Side-chain replacements in a nanobody against a pentapeptide repeat protein

The target is a pentapeptide repeat-containing protein from Eubacteriales.

Target sequence: MKMVELEIEKNIGSLLVIDDIQDFQSLIEELKTEGGEIEQKYITALIAENSDCSRVEGFDLIFDNCVFNRVLFEKSYFKNCYFKNCDFSNCDFSNSTFSNCKFQNVKGVGTDFSDSAFKNIWMKECLFRYAVFTSSLLNDCHLEMGDMAEAYFDNCKVKKLTFDNINLMRANFYKTPLKGIDLRTCQIEGIILSTEAKELNGAVVEMLQAAELAKILGVIIK

Starting nanobody, numbered sequentially along the chain: QVQLVESGGGLVQAGASLRLSCAASGSRSYLFGVVMGWYRQAPGKQRELVAAIGGVRSKKNYADSVKGRFTISRDRAKNMVYLQMNSLKPEDTAVYYCNFKLEFGDEEEESWGQGTQVTVSS

In silico complex, binder last:
């Protein structure tokens, strides 16, 4: 399947490369002190942990082959950004906004995206097990060929969310309406819903999935 | 749920200044797609926009009646929005409400403060 090509992918040569963690951290500290935005950068091969990168305003960025663990990115803004081949496990992106962004081959085990907004988002081949999207707004998001088992999608507001071949086993959709969402290509065993399972109203499933969902209501299937 | 607390209202004479403050807190209050602003309502009138500050790059919008006299600003670290009101006139007398708007698709989520009274005497 083809992913959408972002404008920044057509102009990679015009991006200033940041491949030194000290340069990246110095830039972040400068922005925190003086204000401003990070724009038009190719950020690559960085390894960081336990760093404070919160309240970043980022435009036209590529993150390539970066490994960040327990890095704070909360209350940040990313527009026209491409995250590829990165590991953001246990990072904090809570209260952040992503607009017109791609995530390809991104690992985010336990990554916190709670209370965030996602608009015009493409994700492919991402590993987001245990990732937290609690209370997030999801508008025009397309997720394909990924693993989101046991991820938290509870209390979300959703418009135009597409799942294509996503592992959603035991994912939490408590109080997240799935109306119009097609789950037929996904693994949905054990998803968590409210007692009345009203989240399923208008969701599209195939017959064996319907049987699995009936188990949530206490139905025994032989 | 976003909660808004206003402060800074009071009684002043024409030509004086006041600074209104609005503290925002709660889930999603830090999102960049949020528009915050001030509305006012005088007795017998509809609530009207006074000033708004947009999410990205802090775009500002003012009602014609206050341009040049009022300034809206934001402190993102403290999650505060301010309205500096200079050269106040008796017609600025109203209850001033802090407003939070978050657009999602074709819908808006709105929150309002309880209001703070501004009274400008001649």
């Amino acid at each position: 399947m083809k992913m959408v090509e972002l404008e920044i992918e057509k102009n990679i040569g015009s991006l200033l490369v940041i491949d030194d963690i000290q340069d990246f951290q110095s830039l972040i500290e400068e922005l925190k002190t003086e204000g401003g935005e990070i724009e038009q950068k190719y950020i690559t091969a960085l390894i960081a942990e336990n760093s404070d990168c919160s309240r970043v305003e980022g435009f036209d960025l590529i993150f390539d082959n970066c490994v960040f663990n327990r890095v704070l990115f909360e209350k940040s803004y990313f527009k026209n950004c491409y995250f590829k081949n990165c590991d953001f496990s246990n990072c904090d992106f809570s209260n952040s906004t992503f607009s017109n962004c791609k995530f390809q081959n991104v690992k985010g085990v336990g990554t916190d995206f709670s209370d965030s907004a996602f608009k015009n988002i493409w994700m492919k081949e991402c590993l987001f097990r245990y990732a937290v999207f609690t209370s997030s707004l999801l508008n025009d998001c397309h997720l394909e060929m990924g693993d989101m088992a046991e991820a938290y999608f509870d209390n979300c507001k959703v418009k135009k969310l597409t799942f294509d071949n996503i592992n959603l086993m035991r994912a939490n959709f408590y109080k997240t309406p799935l109306k119009g969402i097609d789950l037929r290509t996904c693994q949905i065993e054990g998803i968590i819903l409210s007692t009345e399972a009203k989240e399923l109203n208008g969701a599209v499933v195939e017959m064996l999935q319907a049987a699995e969902l009936a188990k949530i209501l206490g139905v025994i299937i032989k | 749920q976003v909660q808004l607390v206003e402060s800074g209202g009071g009684l002043v004479q024409a030509g004086a200044s006041l600074r209104l403050s609005c503290a925002a807190s709660g889930s999603r209050s830090y999102l960049f797609g949020v528009v915050m602003g001030w509305y006012r309502q005088a007795p017998g009138k509809q609530r009207e926009l006074v000033a708004a500050i947009g999410g990205v790059r802090s775009k500002k919008n003012y009602a014609d009646s206050v341009k040049g006299r009022f300034t809206i600003s934001r402190d993102r670290a403290k999650n505060m929005v301010y309205l500096q009101m200079n050269s106040l006139k008796p017609e600025d007398t109203a209850v001033y409400y802090c407003n939070f708007k978050l657009e999602f698709g074709d819908e808006e989520e709105e929150s309002w403060g309880q209001g703070t009274q501004v009274t400008v005497s001649s």

All structures and binding effects described here are computed predictions, not experimental measurements.

The first step changes the binder's tyrosine 30 to phenylalanine, in CDR1, and is predicted to destabilize the complex. Tyr30 rests against the target's Lys75. The replacement removes only a hydroxyl group, which suggests that this group matters, but the variant cannot be placed reliably enough to show why. The starting design remains the parent, the best design so far and the basis of the next step.

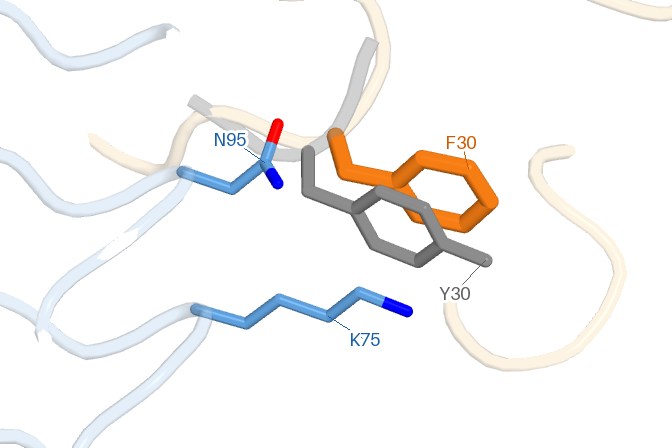
Tyrosine 30 to phenylalanine, with the old side chain in gray, the new one in orange, and the target's Lys75 and Asn95 in blue. Throughout, dashed lines are the polar contacts of just the one model drawn; the text follows the consensus of the predictions, so the two can differ.

The second step combines glycine 33 to phenylalanine in CDR1 with glycine 105 to phenylalanine in CDR3, and the estimated affinity is higher than the parent's. Gly33 has no lasting contact, and Gly105 only grazes the target's Asn139. Phe33 lies against the target's Thr97, Ala117 and Lys119, while Phe105 covers Leu137, Leu138, Asn139, Lys157 and Lys159. Nearby, the binder's Phe32 gains packing against target Thr97, and its Leu31 leaves target Asn95 and Ser96. The new rings probably bury exposed strand surface, including the hydrocarbon stems of the lysines, although their separate contributions are unknown. Both are carried forward.

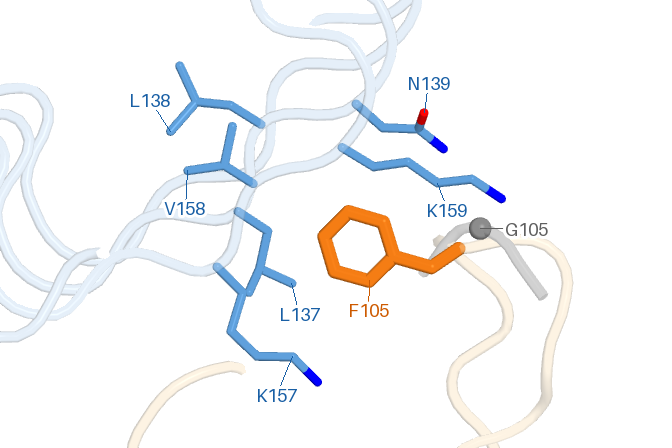
Glycine 105 to phenylalanine, with the target's Leu137, Leu138, Asn139, Lys157 and Lys159.

After the third step, valine 56 to leucine in CDR2, the modelled interface is plausibly less stable. Val56 sits against the target's Phe59 and Tyr77, whereas Leu56 keeps only Tyr77. Both side chains are hydrophobic, so the difference is probably one of shape, with the compact valine better suited to these aromatic rings. The parent keeps valine.

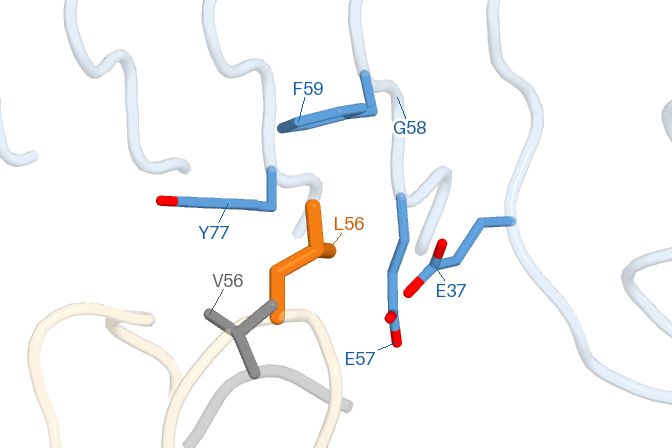
Valine 56 to leucine, with the target's Glu37, Glu57, Phe59 and Tyr77.

The fourth step is tyrosine 30 to glutamate, and its computed effect on binding is a reduction. In this parent, Tyr30 both leans on the target's Lys75 and forms a hydrogen bond with it. Glu30 stays against that lysine and makes a salt bridge, but the hydrogen bond between the binder's Ser27 and the target's Asp115 disappears. An exposed ion pair competes with water and may not repay the loss of the ring and the neighboring bond. The replacement is dropped.

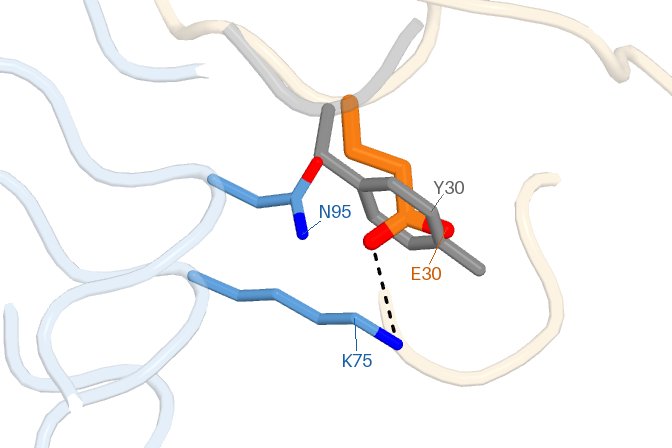
Tyrosine 30 to glutamate, with the target's Lys75 and Asn95.

The fifth step, phenylalanine 32 to aspartate together with phenylalanine 105 to glycine, is predicted to be strongly affinity-lowering. The parent's Phe32 nestles among the target's Glu57, Ser76, Tyr77 and Thr97, with a hydrogen bond from its backbone to Thr97, and its Phe105 spans the target strands bearing Leu137 and Lys159. The variant has no dependable modelled position. Removing both rings probably costs much buried surface, but the loss cannot be divided between them. The parent stands.

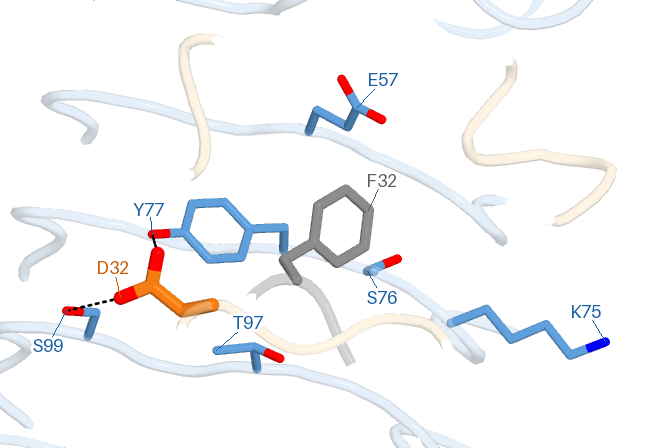
Phenylalanine 32 to aspartate, with the target's Glu57, Ser76, Tyr77 and Thr97.

The sixth step pairs tyrosine 30 to phenylalanine with leucine 31 to methionine, and in the prediction it looks like a large setback. Phe30 holds no steady contact where tyrosine engaged the target's Lys75. Met31 only brushes target Ala117, whereas leucine fitted against both Ser116 and Ala117. The disturbance spreads along CDR1: Ser27 and the Phe32 backbone lose their hydrogen bonds to the target's Asp115 and Thr97, respectively, and Arg28 leaves target Leu137. The loop appears to loosen as a whole, and neither replacement is kept.

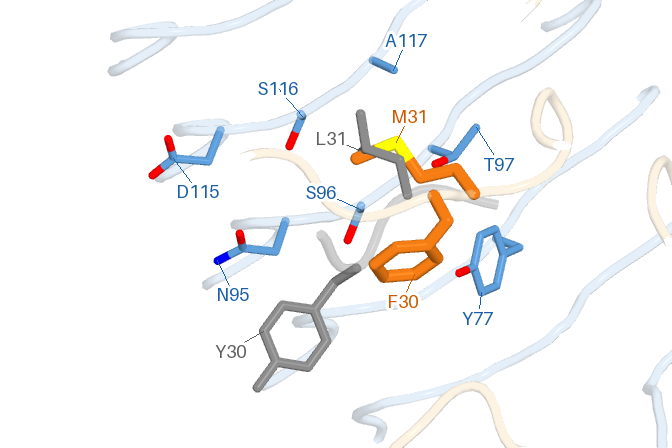
Tyrosine 30 to phenylalanine and leucine 31 to methionine, with the target's Thr97, Asp115, Ser116 and Ala117.

The seventh step, arginine 28 to lysine in CDR1, leaves the predicted stability of the complex about unchanged. Like arginine, Lys28 lies along the target's Leu137, although its positive charge comes close to that of target Lys157. The useful feature of both residues may be their long hydrocarbon stem. Arginine stays in the parent.

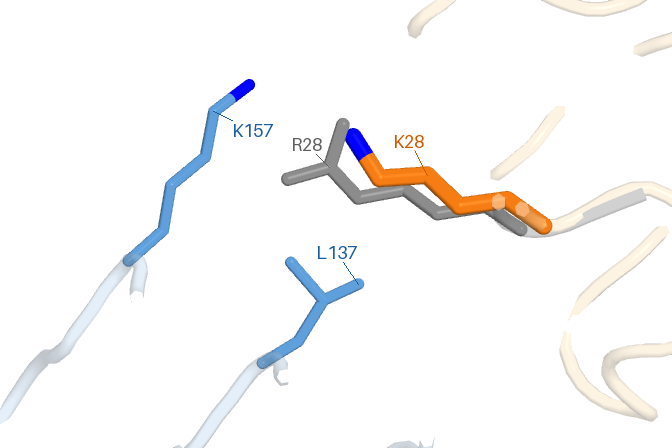
Arginine 28 to lysine, with the target's Leu137 and Lys157.

In the eighth step, arginine 28 to glutamate, affinity is estimated to be lower than the parent's. Glu28 makes only glancing contact with the target's Leu137 and Lys157. An opposite charge might seem suited to that lysine, but no salt bridge forms and the packing against the leucine fades. Covering surface apparently matters more here than matching charge. The parent is retained.

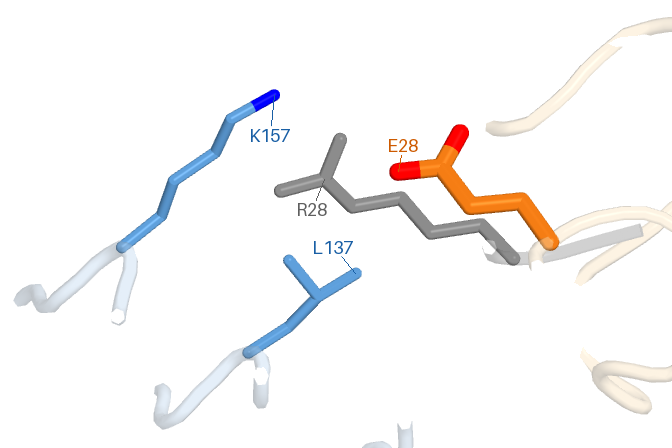
Arginine 28 to glutamate, with the target's Leu137 and Lys157.

With the ninth step, phenylalanine 32 to serine, the computed interface is plausibly less stable. Ser32 still meets the target's Tyr77 but gives up Glu57, Ser76 and Thr97, including the backbone hydrogen bond. The binder's adjacent Phe33 also loses target Lys119. This single replacement suggests that a ring at position 32 both fills the site and helps position its neighbor. Serine is not adopted.

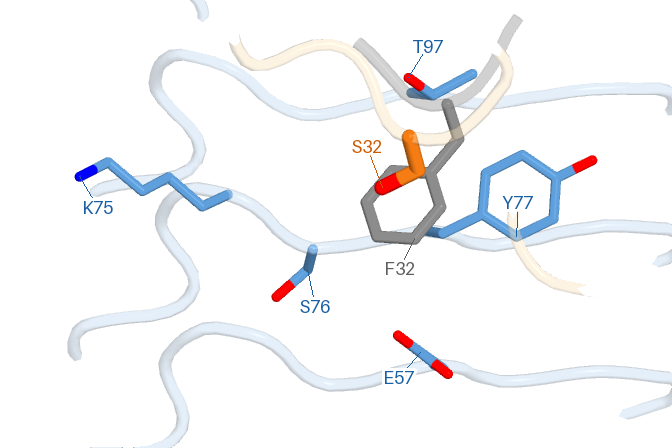
Phenylalanine 32 to serine, with the target's Glu57, Ser76, Tyr77 and Thr97.

The tenth step is arginine 28 to tryptophan, and its predicted effect on binding is an improvement. Arg28 in the parent contacts only the target's Leu137. Trp28 keeps that contact, extends to Asp115 and Lys157, and forms a hydrogen bond with the target backbone at Ser135. The indole offers a broad face and a hydrogen-bond donor, which fits the inference that this position rewards coverage and does not require charge. This variant becomes the parent.

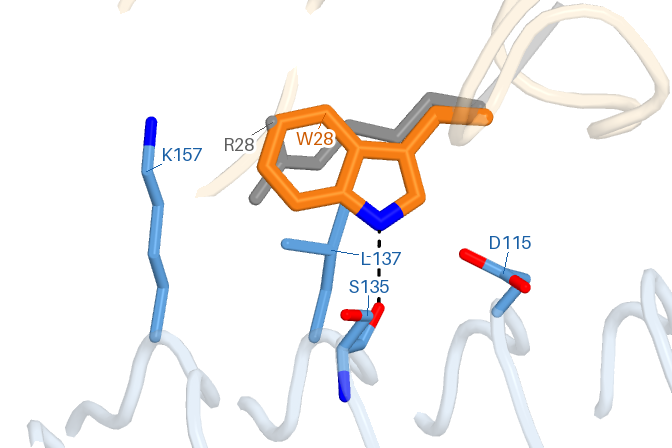
Arginine 28 to tryptophan, with the target's Asp115, Ser135, Leu137 and Lys157.

The eleventh step repeats valine 56 to leucine in the new parent and is computed to be affinity-lowering. This time Leu56 retains the target's Phe59 and Tyr77 and also reaches Glu57, so the contacts do not explain the result. Leucine fares worse with or without the Phe59 contact, so losing it cannot be the general cause. Valine stays.

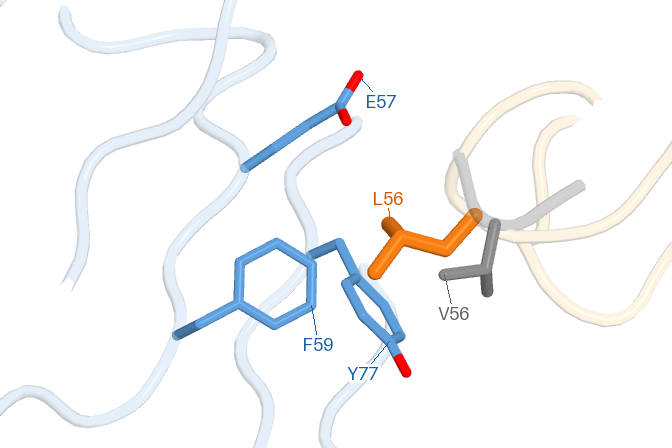
Valine 56 to leucine, with the target's Glu57, Phe59 and Tyr77.

The twelfth step, phenylalanine 104 to aspartate in CDR3, looks like a major loss of predicted binding. Phe104 stretches across the target's Ala117, Phe118 and Lys119 on one strand and Leu137, Leu138 and Asn139 on another. Asp104 lies against Lys119 alone, forming a salt bridge with it and a backbone hydrogen bond to Asn139. The binder's Phe105 also slips off target Lys159. The new polar bonds seem a poor exchange for broad aromatic packing, and the parent is kept.

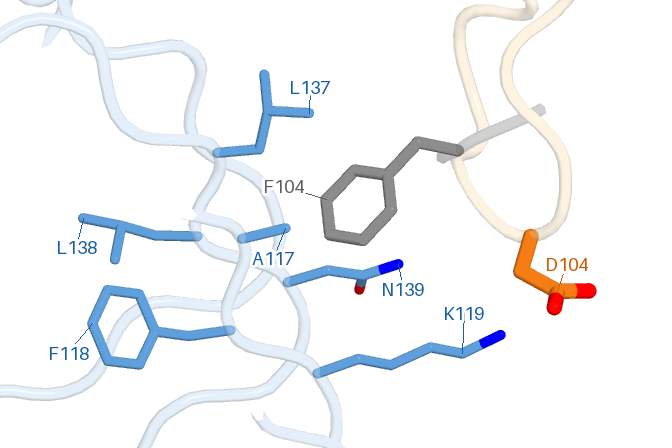
Phenylalanine 104 to aspartate, with the target's Ala117, Phe118, Lys119, Leu137, Leu138 and Asn139.

The thirteenth step joins tyrosine 30 to phenylalanine with phenylalanine 32 to aspartate, and is predicted to destabilize the complex greatly. Phe30 again loses the target's Lys75. Asp32 stays against target Tyr77, adds a hydrogen bond to it and forms a salt bridge with Lys79, but abandons Glu57, Ser76 and Thr97. The binder's Trp28 also loses target Asp115, Ser135 and Lys157. CDR1 seems to be displaced, though neither replacement can be held solely responsible. Both are discarded.

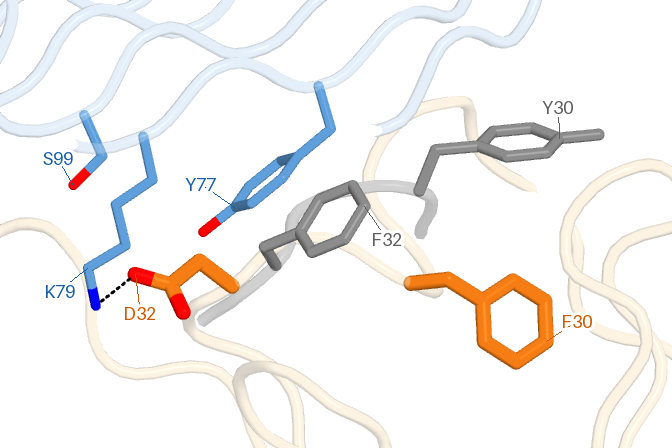
Tyrosine 30 to phenylalanine and phenylalanine 32 to aspartate, with the old binder laid onto the new pose and the target's Tyr77, Lys79 and Ser99.

The fourteenth step combines phenylalanine 32 to tyrosine with glycine 55 to serine in CDR2, and the estimated affinity exceeds the parent's. Tyr32 preserves the contacts of phenylalanine and adds a hydrogen bond to the target's Glu57, whose carboxylate is a natural partner for a phenolic hydroxyl. The binder's Phe33 gives up target Ala117. Neither glycine nor serine at position 55 contacts the target consistently. The new hydrogen bond is a possible explanation, but Ser55 could act through loop shape, and no variant separates the two. Both are kept.

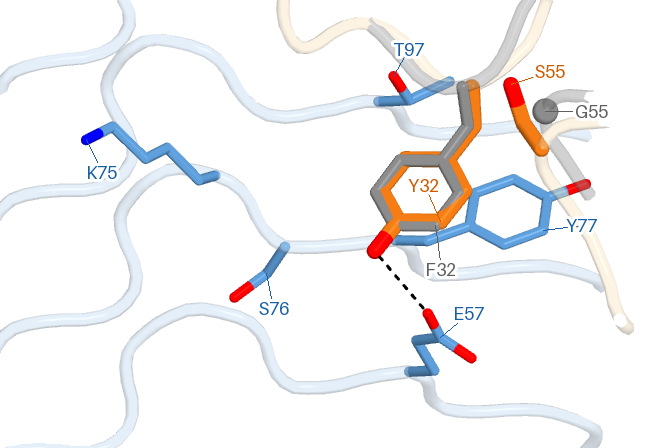
Phenylalanine 32 to tyrosine and glycine 55 to serine, with the target's Glu57, Ser76, Tyr77 and Thr97.

This variant is the best overall, differing from the start by Trp28, Tyr32, Phe33, Ser55 and Phe105. It is predicted to bind far better than the starting nanobody, and its interface is modelled with confidence.

Final sequence: QVQLVESGGGLVQAGASLRLSCAASGSWSYLYFVVMGWYRQAPGKQRELVAAIGSVRSKKNYADSVKGRFTISRDRAKNMVYLQMNSLKPEDTAVYYCNFKLEFFDEEEESWGQGTQVTVSS

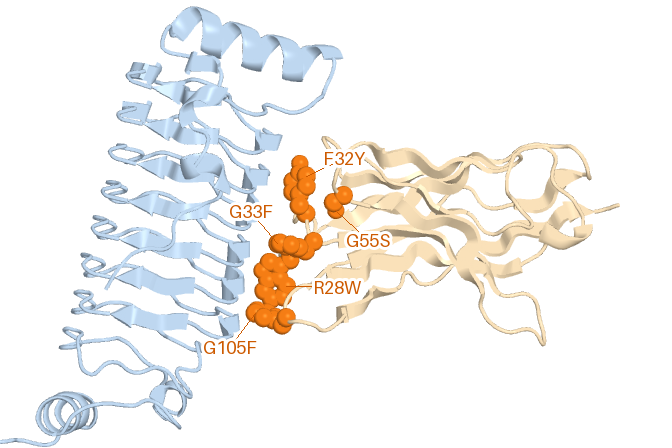
The whole final complex, with the target in pale blue, the binder in pale orange, and side chains that differ from the start as orange spheres.

Against this target, the predictions favor aromatic side chains from CDR1 and CDR3 spread across the strands. The binder's Phe104 and Phe105 cover the target surface around Leu137 and Asn139, and its Phe33 lies on target Thr97 and Lys119. Rings that carry a hydrogen-bond donor suit the more polar sites: Trp28 at the target's Ser135 backbone, Tyr30 at its Lys75 and, tested only alongside Ser55, Tyr32 at its Glu57. Position 56 favors valine over leucine against the target's Phe59 and Tyr77.

Other binder contacts surround this core, although none is tested alone. Leu31 rests on the target's Ser116 and Ala117, Ser27 bonds to target Asp115, Arg57 pairs with target Glu37 and Glu39, and Asp106 and Glu109 pair with target Lys159 and Lys157, respectively. The predictions disfavor removing the Tyr30 hydroxyl, shrinking the rings at positions 32 and 104, and trading a well-packed side chain for an acidic one, even where a target lysine offers a salt bridge.